# A minibinder against an archaeal winged helix-turn-helix regulator

The starting design was a helical minibinder of 64 residues, set against a winged helix-turn-helix transcriptional regulator from Archaea.

Target sequence: MGKKMKQEEKVVEKEVRKVMVDEAILESIEKETPKMKVITLSEISDKYGIRVSTAKLILKRLEEKGLIKLVSSDRRLKIWTGTKAEAAAS

Starting binder sequence: PRDELEAFLRQIFSEEEFRLLLPVIAENYDEMMEIMERYMNGEISEDEAKDMFAEVNINYLFKQ

Predicted complex (target, then binder):
């Protein structure tokens, strides 16, 4: 049972999260996340309209590339910081 | 066969998502067939299969 107040547009937008990403969305995530001070799965999922699981996979790869850095190891909440945001904090 | 994999992917994904997977299938056929077979054998759920296909897609995009 969905709790969608915005009719069909809200339901489609909020209920159907993308499982697949295209190159344009991935490029946007790759360009924006290094500049972000706080990065969470829910924020990325909401911002780009993708499944939390898809966001998790993308952030894992960006971390492997050194573009973001994991700063919290809580099992319930993972937080990353962008490496450009960290470097600019001086 | 590839036709079977494509029919399965059309069934579980939107047309837009399926189109994104076409080049991924060409490069990752064996891995994607294994995922489908795990689903058909009852080893994973449809949602688990979708997440695994998403991982193949993401890995493909980072290789490009």
């Amino acid at each position: 049972m969905g709790k969608k107040m915005k009719q069909e547009e809200k339901v489609v937008e909020k209920e159907v999260r993308k499982v697949m990403v295209d190159e344009a969305i991935l490029e946007s995530i790759e360009k924006e996340t290094p500049k972000m001070k706080v990065i969470t799965l829910s924020e990325i999922s909401d911002k780009y309209g993708i499944r939390v699981s898809t966001a998790k996979l993308i952030l894992k790869r960006l971390e492997e590339k050194g573009l973001i850095k994991l700063v919290s190891s809580d099992r319930r909440l993972k937080i990353w910081t962008g490496t450009k945001a960290e470097a600019a904090a001086s | 066969p590839r036709d079977e994999l494509e029919a399965f992917l059309r069934q579980i994904f939107s047309e837009e998502e399926f189109r994104l997977l076409l080049p991924v299938i060409a490069e990752n056929y064996d891995e994607m067939m294994e995922i489908m077979e795990r689903y058909m054998n009852g080893e994973i759920s449809e949602d688990e299969a979708k997440d695994m296909f998403a991982e193949v897609n993401i890995n493909y995009l980072f290789k490009q």

Every structure and binding outcome here came from prediction, not measurement.

Binder F13, in a loop, and E17, L20 and L21, on helix 2, gathered around the target loop that carries V19, M20, V21 and D22. Binder helix 3 spanned the rest of the site. Its D47 and D51 formed salt bridges with target R51, its N57 hydrogen-bonded to the backbone of target V21, and its I58, L61 and F62 lay against the target's helices.

## Along helix 3

The first variant, E17→A + A54→K + E55→D, was predicted to weaken binding relative to the start. Alanine gave up the hydrogen bond to the target V19 backbone, while aspartate still met target L57. The lysine brought positive charge near target R51, whose salt bridge with binder D47 disappeared. Either disturbance could have contributed.

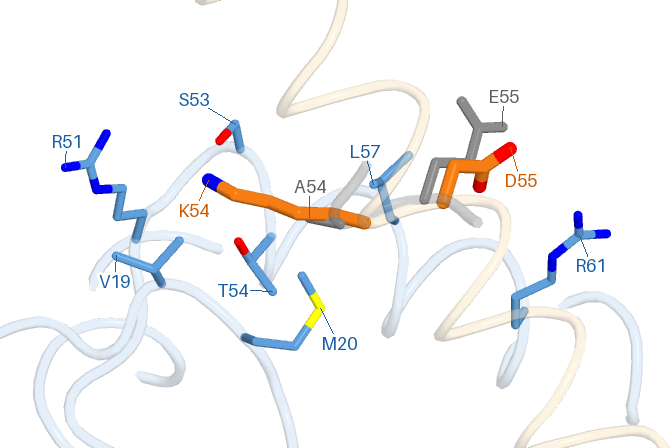
A54→K and E55→D near target V19, M20, R51 and L57, with old side chains in gray, new ones in orange and target residues in blue. These views use one predicted model apiece and draw its polar contacts as dashes; only those that persist from model to model count as bonds in the text.

With F62→L alone, computed binding went down. Phenylalanine had reached target L26, R61, L62 and K65, whereas leucine reached only the first two. This patch seemed to need a broader hydrophobic surface than leucine offered.

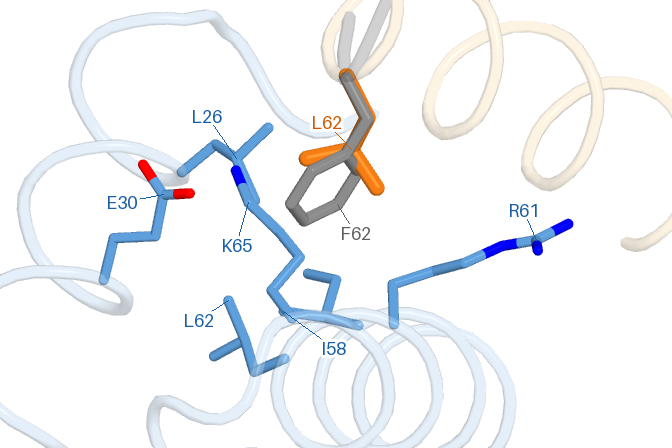
F62→L beside target L26, R61, L62 and K65.

F13→L + E55→D + F62→T was computed to be unfavorable. Leucine kept the contacts with target V19 and M20, and aspartate added a salt bridge to target R61, but the small threonine only grazed target L26 and R61. Losing the ring at binder position 62 was a plausible cost, as in the preceding variant.

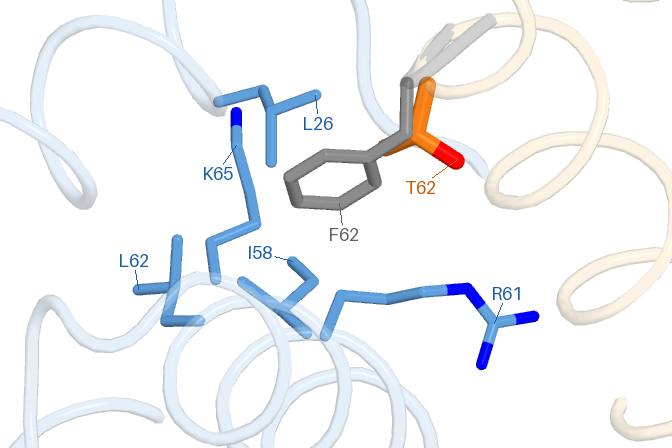
F62→T facing target L26, R61, L62 and K65.

E16→A + D47→E + D51→W was expected to be a weaker binder, leaving the start as the running best. Tryptophan lay across target S53, T54 and L57, but both salt bridges to target R51 and the hydrogen bond to target S53 were gone. The new packing apparently did not repay those losses. Binder E16 had only brushed target K18.

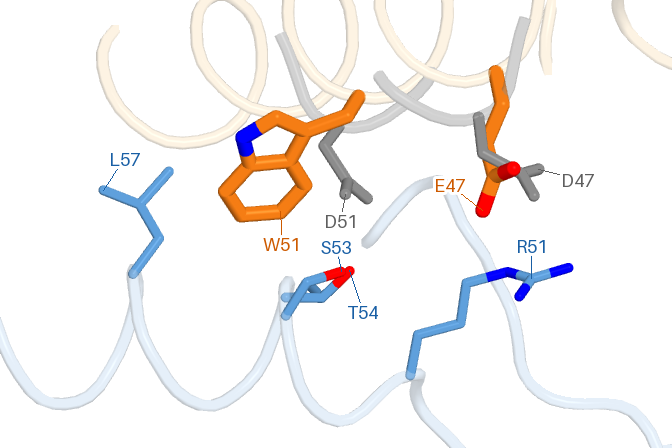
D51→W and D47→E near target R51, S53, T54 and L57.

## Around the target loop

Computed binding went up with L20→F + N59→K + K63→Q, which became the running best. Leucine had touched target M20 and D22, and the larger ring added target K18, V21 and I25. Binder K59 rested against target R61 in place of a hydrogen bond, and position 63 made no lasting contact. The ring's wider reach was the likeliest benefit, although the edits were not separated.

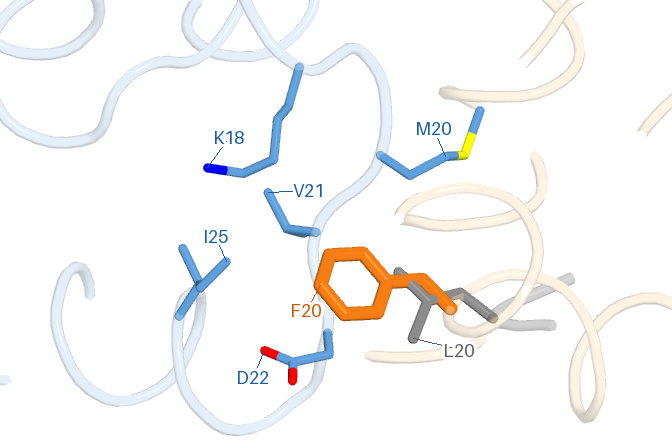
L20→F among target K18, M20, V21, D22 and I25.

E17→D + M52→R + K59→N was predicted to weaken binding greatly. Aspartate hydrogen-bonded to the backbone of target V19 and M20, and asparagine restored the bond to target R61, while binder F20 lost target I25. These modest shifts did not explain so large a drop. Binder position 52 had no steady target contact, so any harm there may have been indirect.

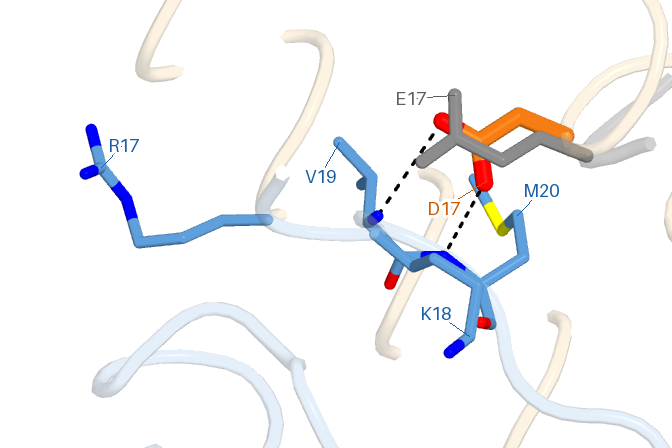
E17→D beside target K18, V19 and M20.

For F20→M + D47→E + N57→Y, computed binding fell sharply. The complex could not be modelled reliably, so the new contacts were unknown. The edits had replaced the ring on the target loop, a partner of target R51, and the amide bonded to the target V21 backbone.

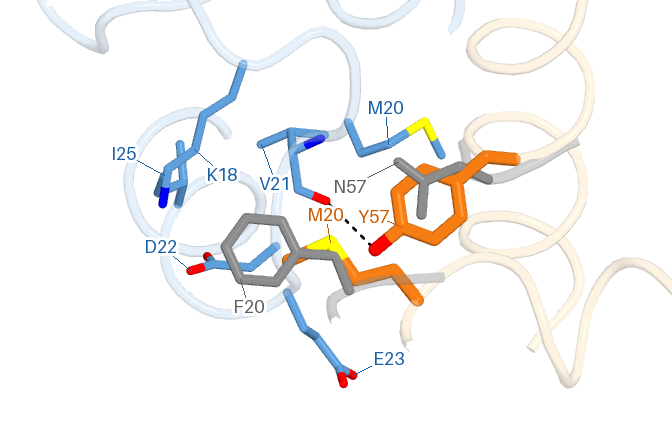
F20→M and N57→Y near target M20, V21, D22 and I25.

E16→Y + F20→Y + N57→M was expected to be a far weaker binder, and its placement was likewise uncertain. Tyrosine preserved a ring at binder position 20, but methionine could not reproduce asparagine's hydrogen bond to the target backbone, which was one possible cause.

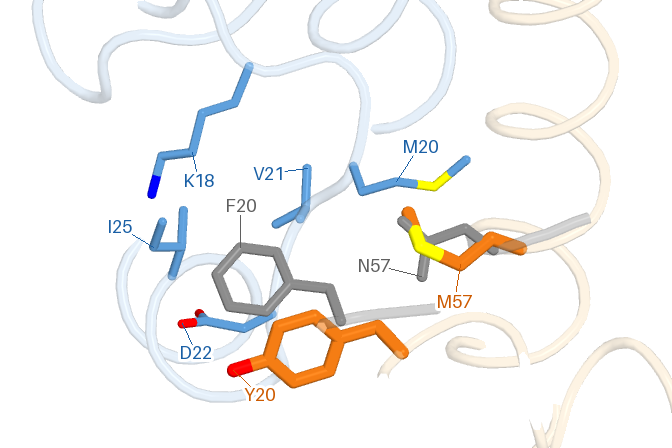
F20→Y and N57→M near target K18, M20, V21 and D22.

## The binder's framework and its contact face

I12→Y + A26→P + A49→M was computed to be favorable and was carried forward. None of these positions held a steady target contact before or after. Elsewhere, binder E17 traded packing on target K18 for V19, binder A54 regained target V19, and binder K50 met target R51. A subtle adjustment of the fold was possible, but the contacts gave no direct explanation.

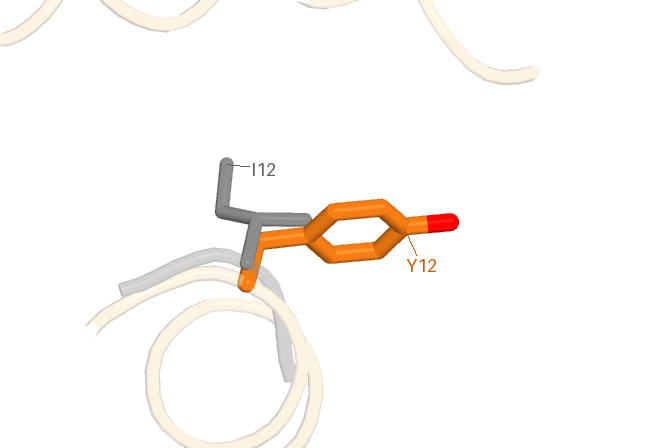
I12→Y, with no target residue near enough to be drawn.

F20→H sent computed binding steeply down from this new running best. Phenylalanine had covered target M20, V21, D22 and I25, while histidine kept only D22, and binder L61 also lost target V21. A smaller, more polar ring appeared poorly suited to this largely hydrophobic surface.

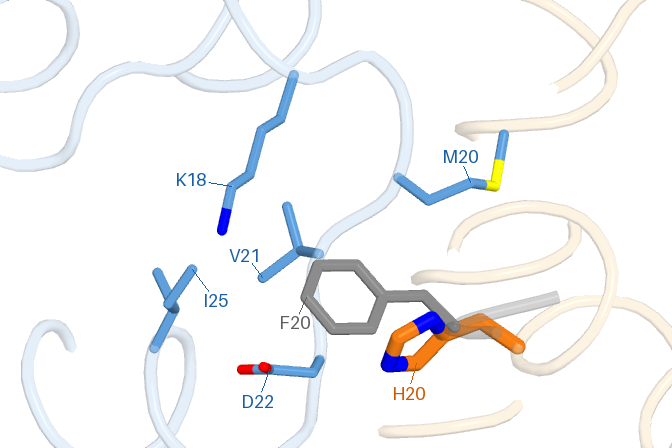
F20→H beside target M20, V21, D22 and I25.

F13→M was predicted to weaken binding. Methionine held target M20 but let go of target V19, and a new salt bridge between binder E16 and target K18 did not make up the difference. The flat ring probably covered the two neighboring side chains better than a flexible chain could.

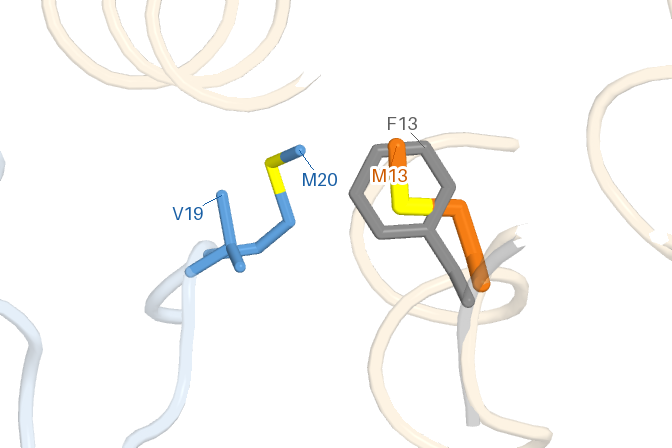
F13→M next to target V19 and M20.

F53→M + A54→K + N57→L was computed to be strongly unfavorable, and no dependable binding geometry emerged. Binder F53 had only skimmed target M20. Likelier costs were lysine replacing a small residue against target V19, and leucine, which resembles asparagine in size but has no side-chain group to bond with the target V21 backbone.

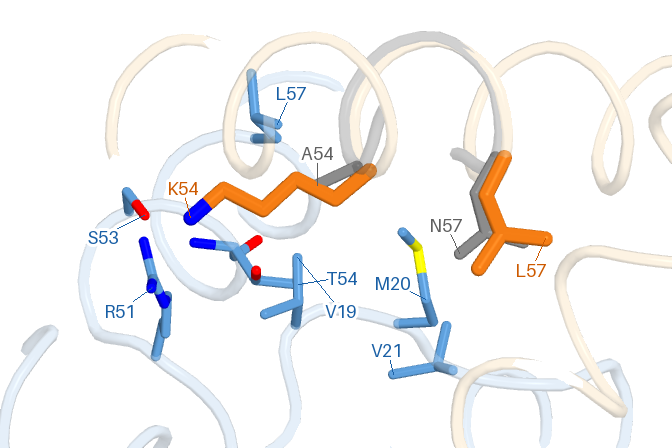
A54→K and N57→L near target V19, M20, V21 and R51, with the variant laid onto the earlier design's pose.

Computed binding also dropped a long way with F20→A + N28→Y + N57→Q. No trustworthy pose was available to show why. Alanine removed the ring that had covered the target loop, and glutamine lengthened the side chain that had bonded to target V21. Binder N28 had made no lasting target contact.

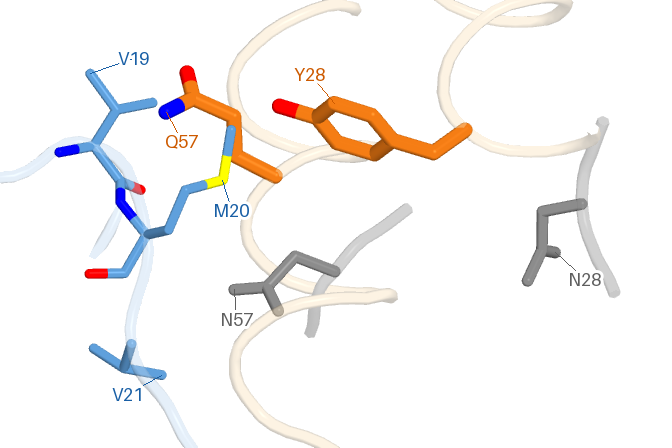
N57→Q and N28→Y with target V19, M20 and V21, the variant laid onto the earlier design's pose.

On its own, F20→M was expected to give a weaker binder. The methionine retained target M20, V21 and D22 but missed I25, and binder F13 lost target V19. The penalty was milder than with histidine, suggesting that hydrophobicity supplied part of what this site needed and the ring's reach supplied more.

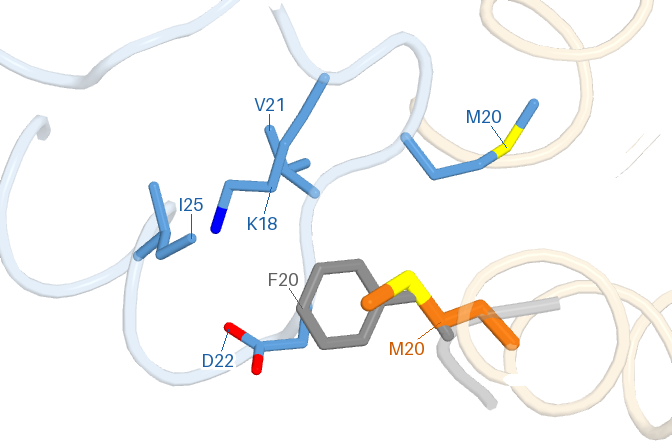
F20→M among target M20, V21, D22 and I25.

D47→E + N57→P + L61→K was predicted to weaken binding severely, and the binder could not be placed with confidence. Proline removed the amide bonded to target V21 and may have distorted helix 3. Lysine introduced charge where leucine had packed against target V21, D22, E23 and L26, and glutamate lengthened a partner of target R51.

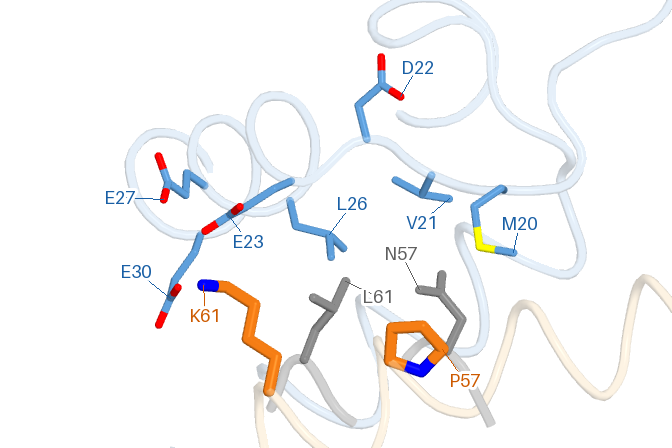
L61→K and N57→P near target M20, V21, E23 and L26.

## Binder position 17 and the face of helix 3

E17→M was predicted to strengthen binding and joined the running best. Glutamate had touched target V19 and M20 and hydrogen-bonded to the V19 backbone. Methionine gave up that bond but lay along target K18, V19 and M20, while binder E16 gained a salt bridge to target K18. The added packing and the neighboring ion pair may together have outweighed the lost bond.

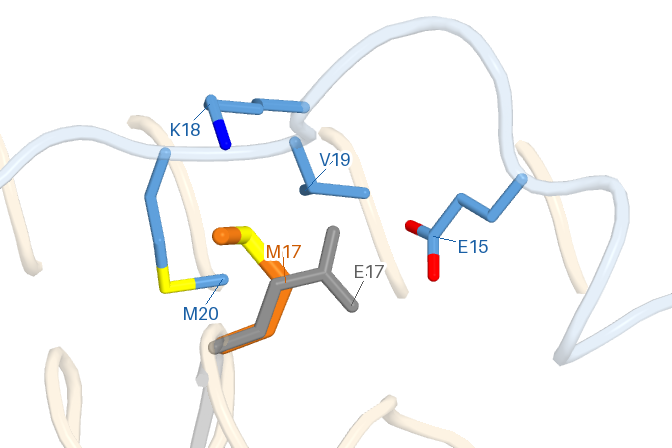
E17→M beside target K18, V19 and M20, with the old binder laid onto the new pose.

M17→D + K50→M + K59→N left computed binding about the same and was not kept. Aspartate touched the same three target loop residues and bonded to the backbone of V19 and M20, although binder E16 lost its salt bridge. Binder M50 kept lysine's packing without its positive charge near target R51, and binder N59 hydrogen-bonded to target R61. Gains and losses may have cancelled.

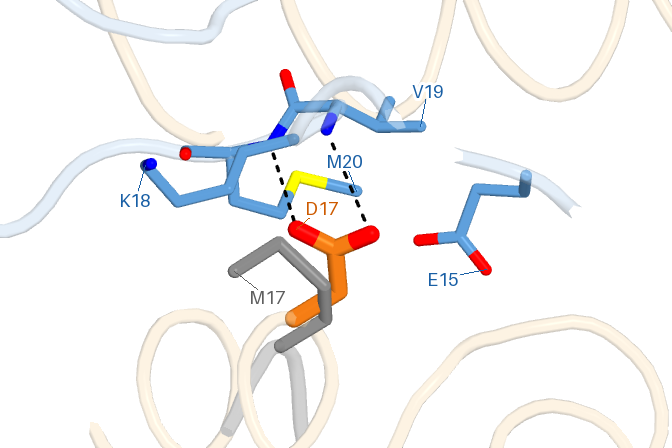
M17→D next to target K18, V19 and M20.

M17→S + L61→H + F62→M was computed to be highly unfavorable. The modelled complex was too uncertain to assign contacts. All three edits reduced hydrophobic surface, at binder positions that had faced the target loop and the patch around target L26, but their separate costs were unknown.

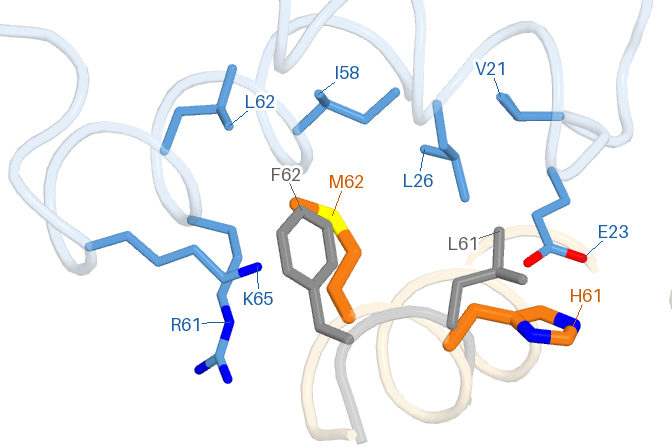
F62→M and L61→H near target V21, L26, R61 and L62.

## The whole interface

The best design was the variant that introduced E17→M, and it was predicted to bind far more strongly than the start. In all, it carried I12→Y + E17→M + L20→F + A26→P + A49→M + N59→K + K63→Q.

Final binder sequence: PRDELEAFLRQYFSEEMFRFLLPVIPENYDEMMEIMERYMNGEISEDEMKDMFAEVNIKYLFQQ

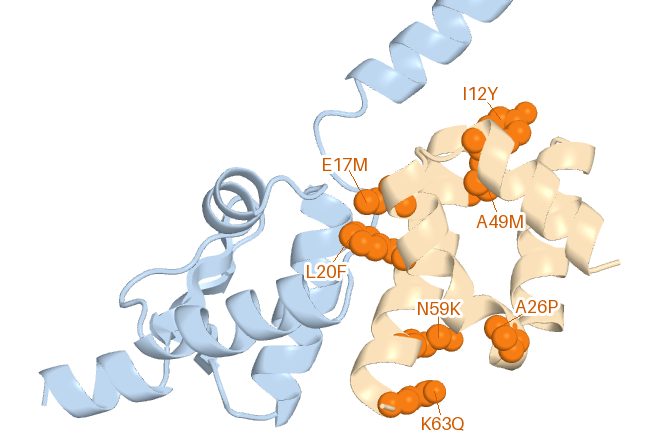
The final complex, with the target in pale blue, the binder in pale orange and the side chains that differ from the start as orange spheres.

The predictions favored broad hydrophobic cover of the target loop and the adjacent helices. Single edits supported phenylalanine at three binder positions: 13 against target V19 and M20, 20 against target M20, V21, D22 and I25, and 62 against target L26, R61, L62 and K65. At binder position 17, methionine was preferred to glutamate, although aspartate was tolerated in one combination.

On less direct evidence, the predictions also favored keeping binder N57 bonded to the target V21 backbone, binder L61 against target V21 and L26, and binder D47 and D51 paired with target R51. Every variant that replaced N57 was computed to bind far more weakly, though each carried other edits too. The changes to avoid, by these predictions, were smaller or more polar replacements for the three rings, loss of that asparagine, and less negative or more positive charge from binder positions 47, 51 and 54 near target R51.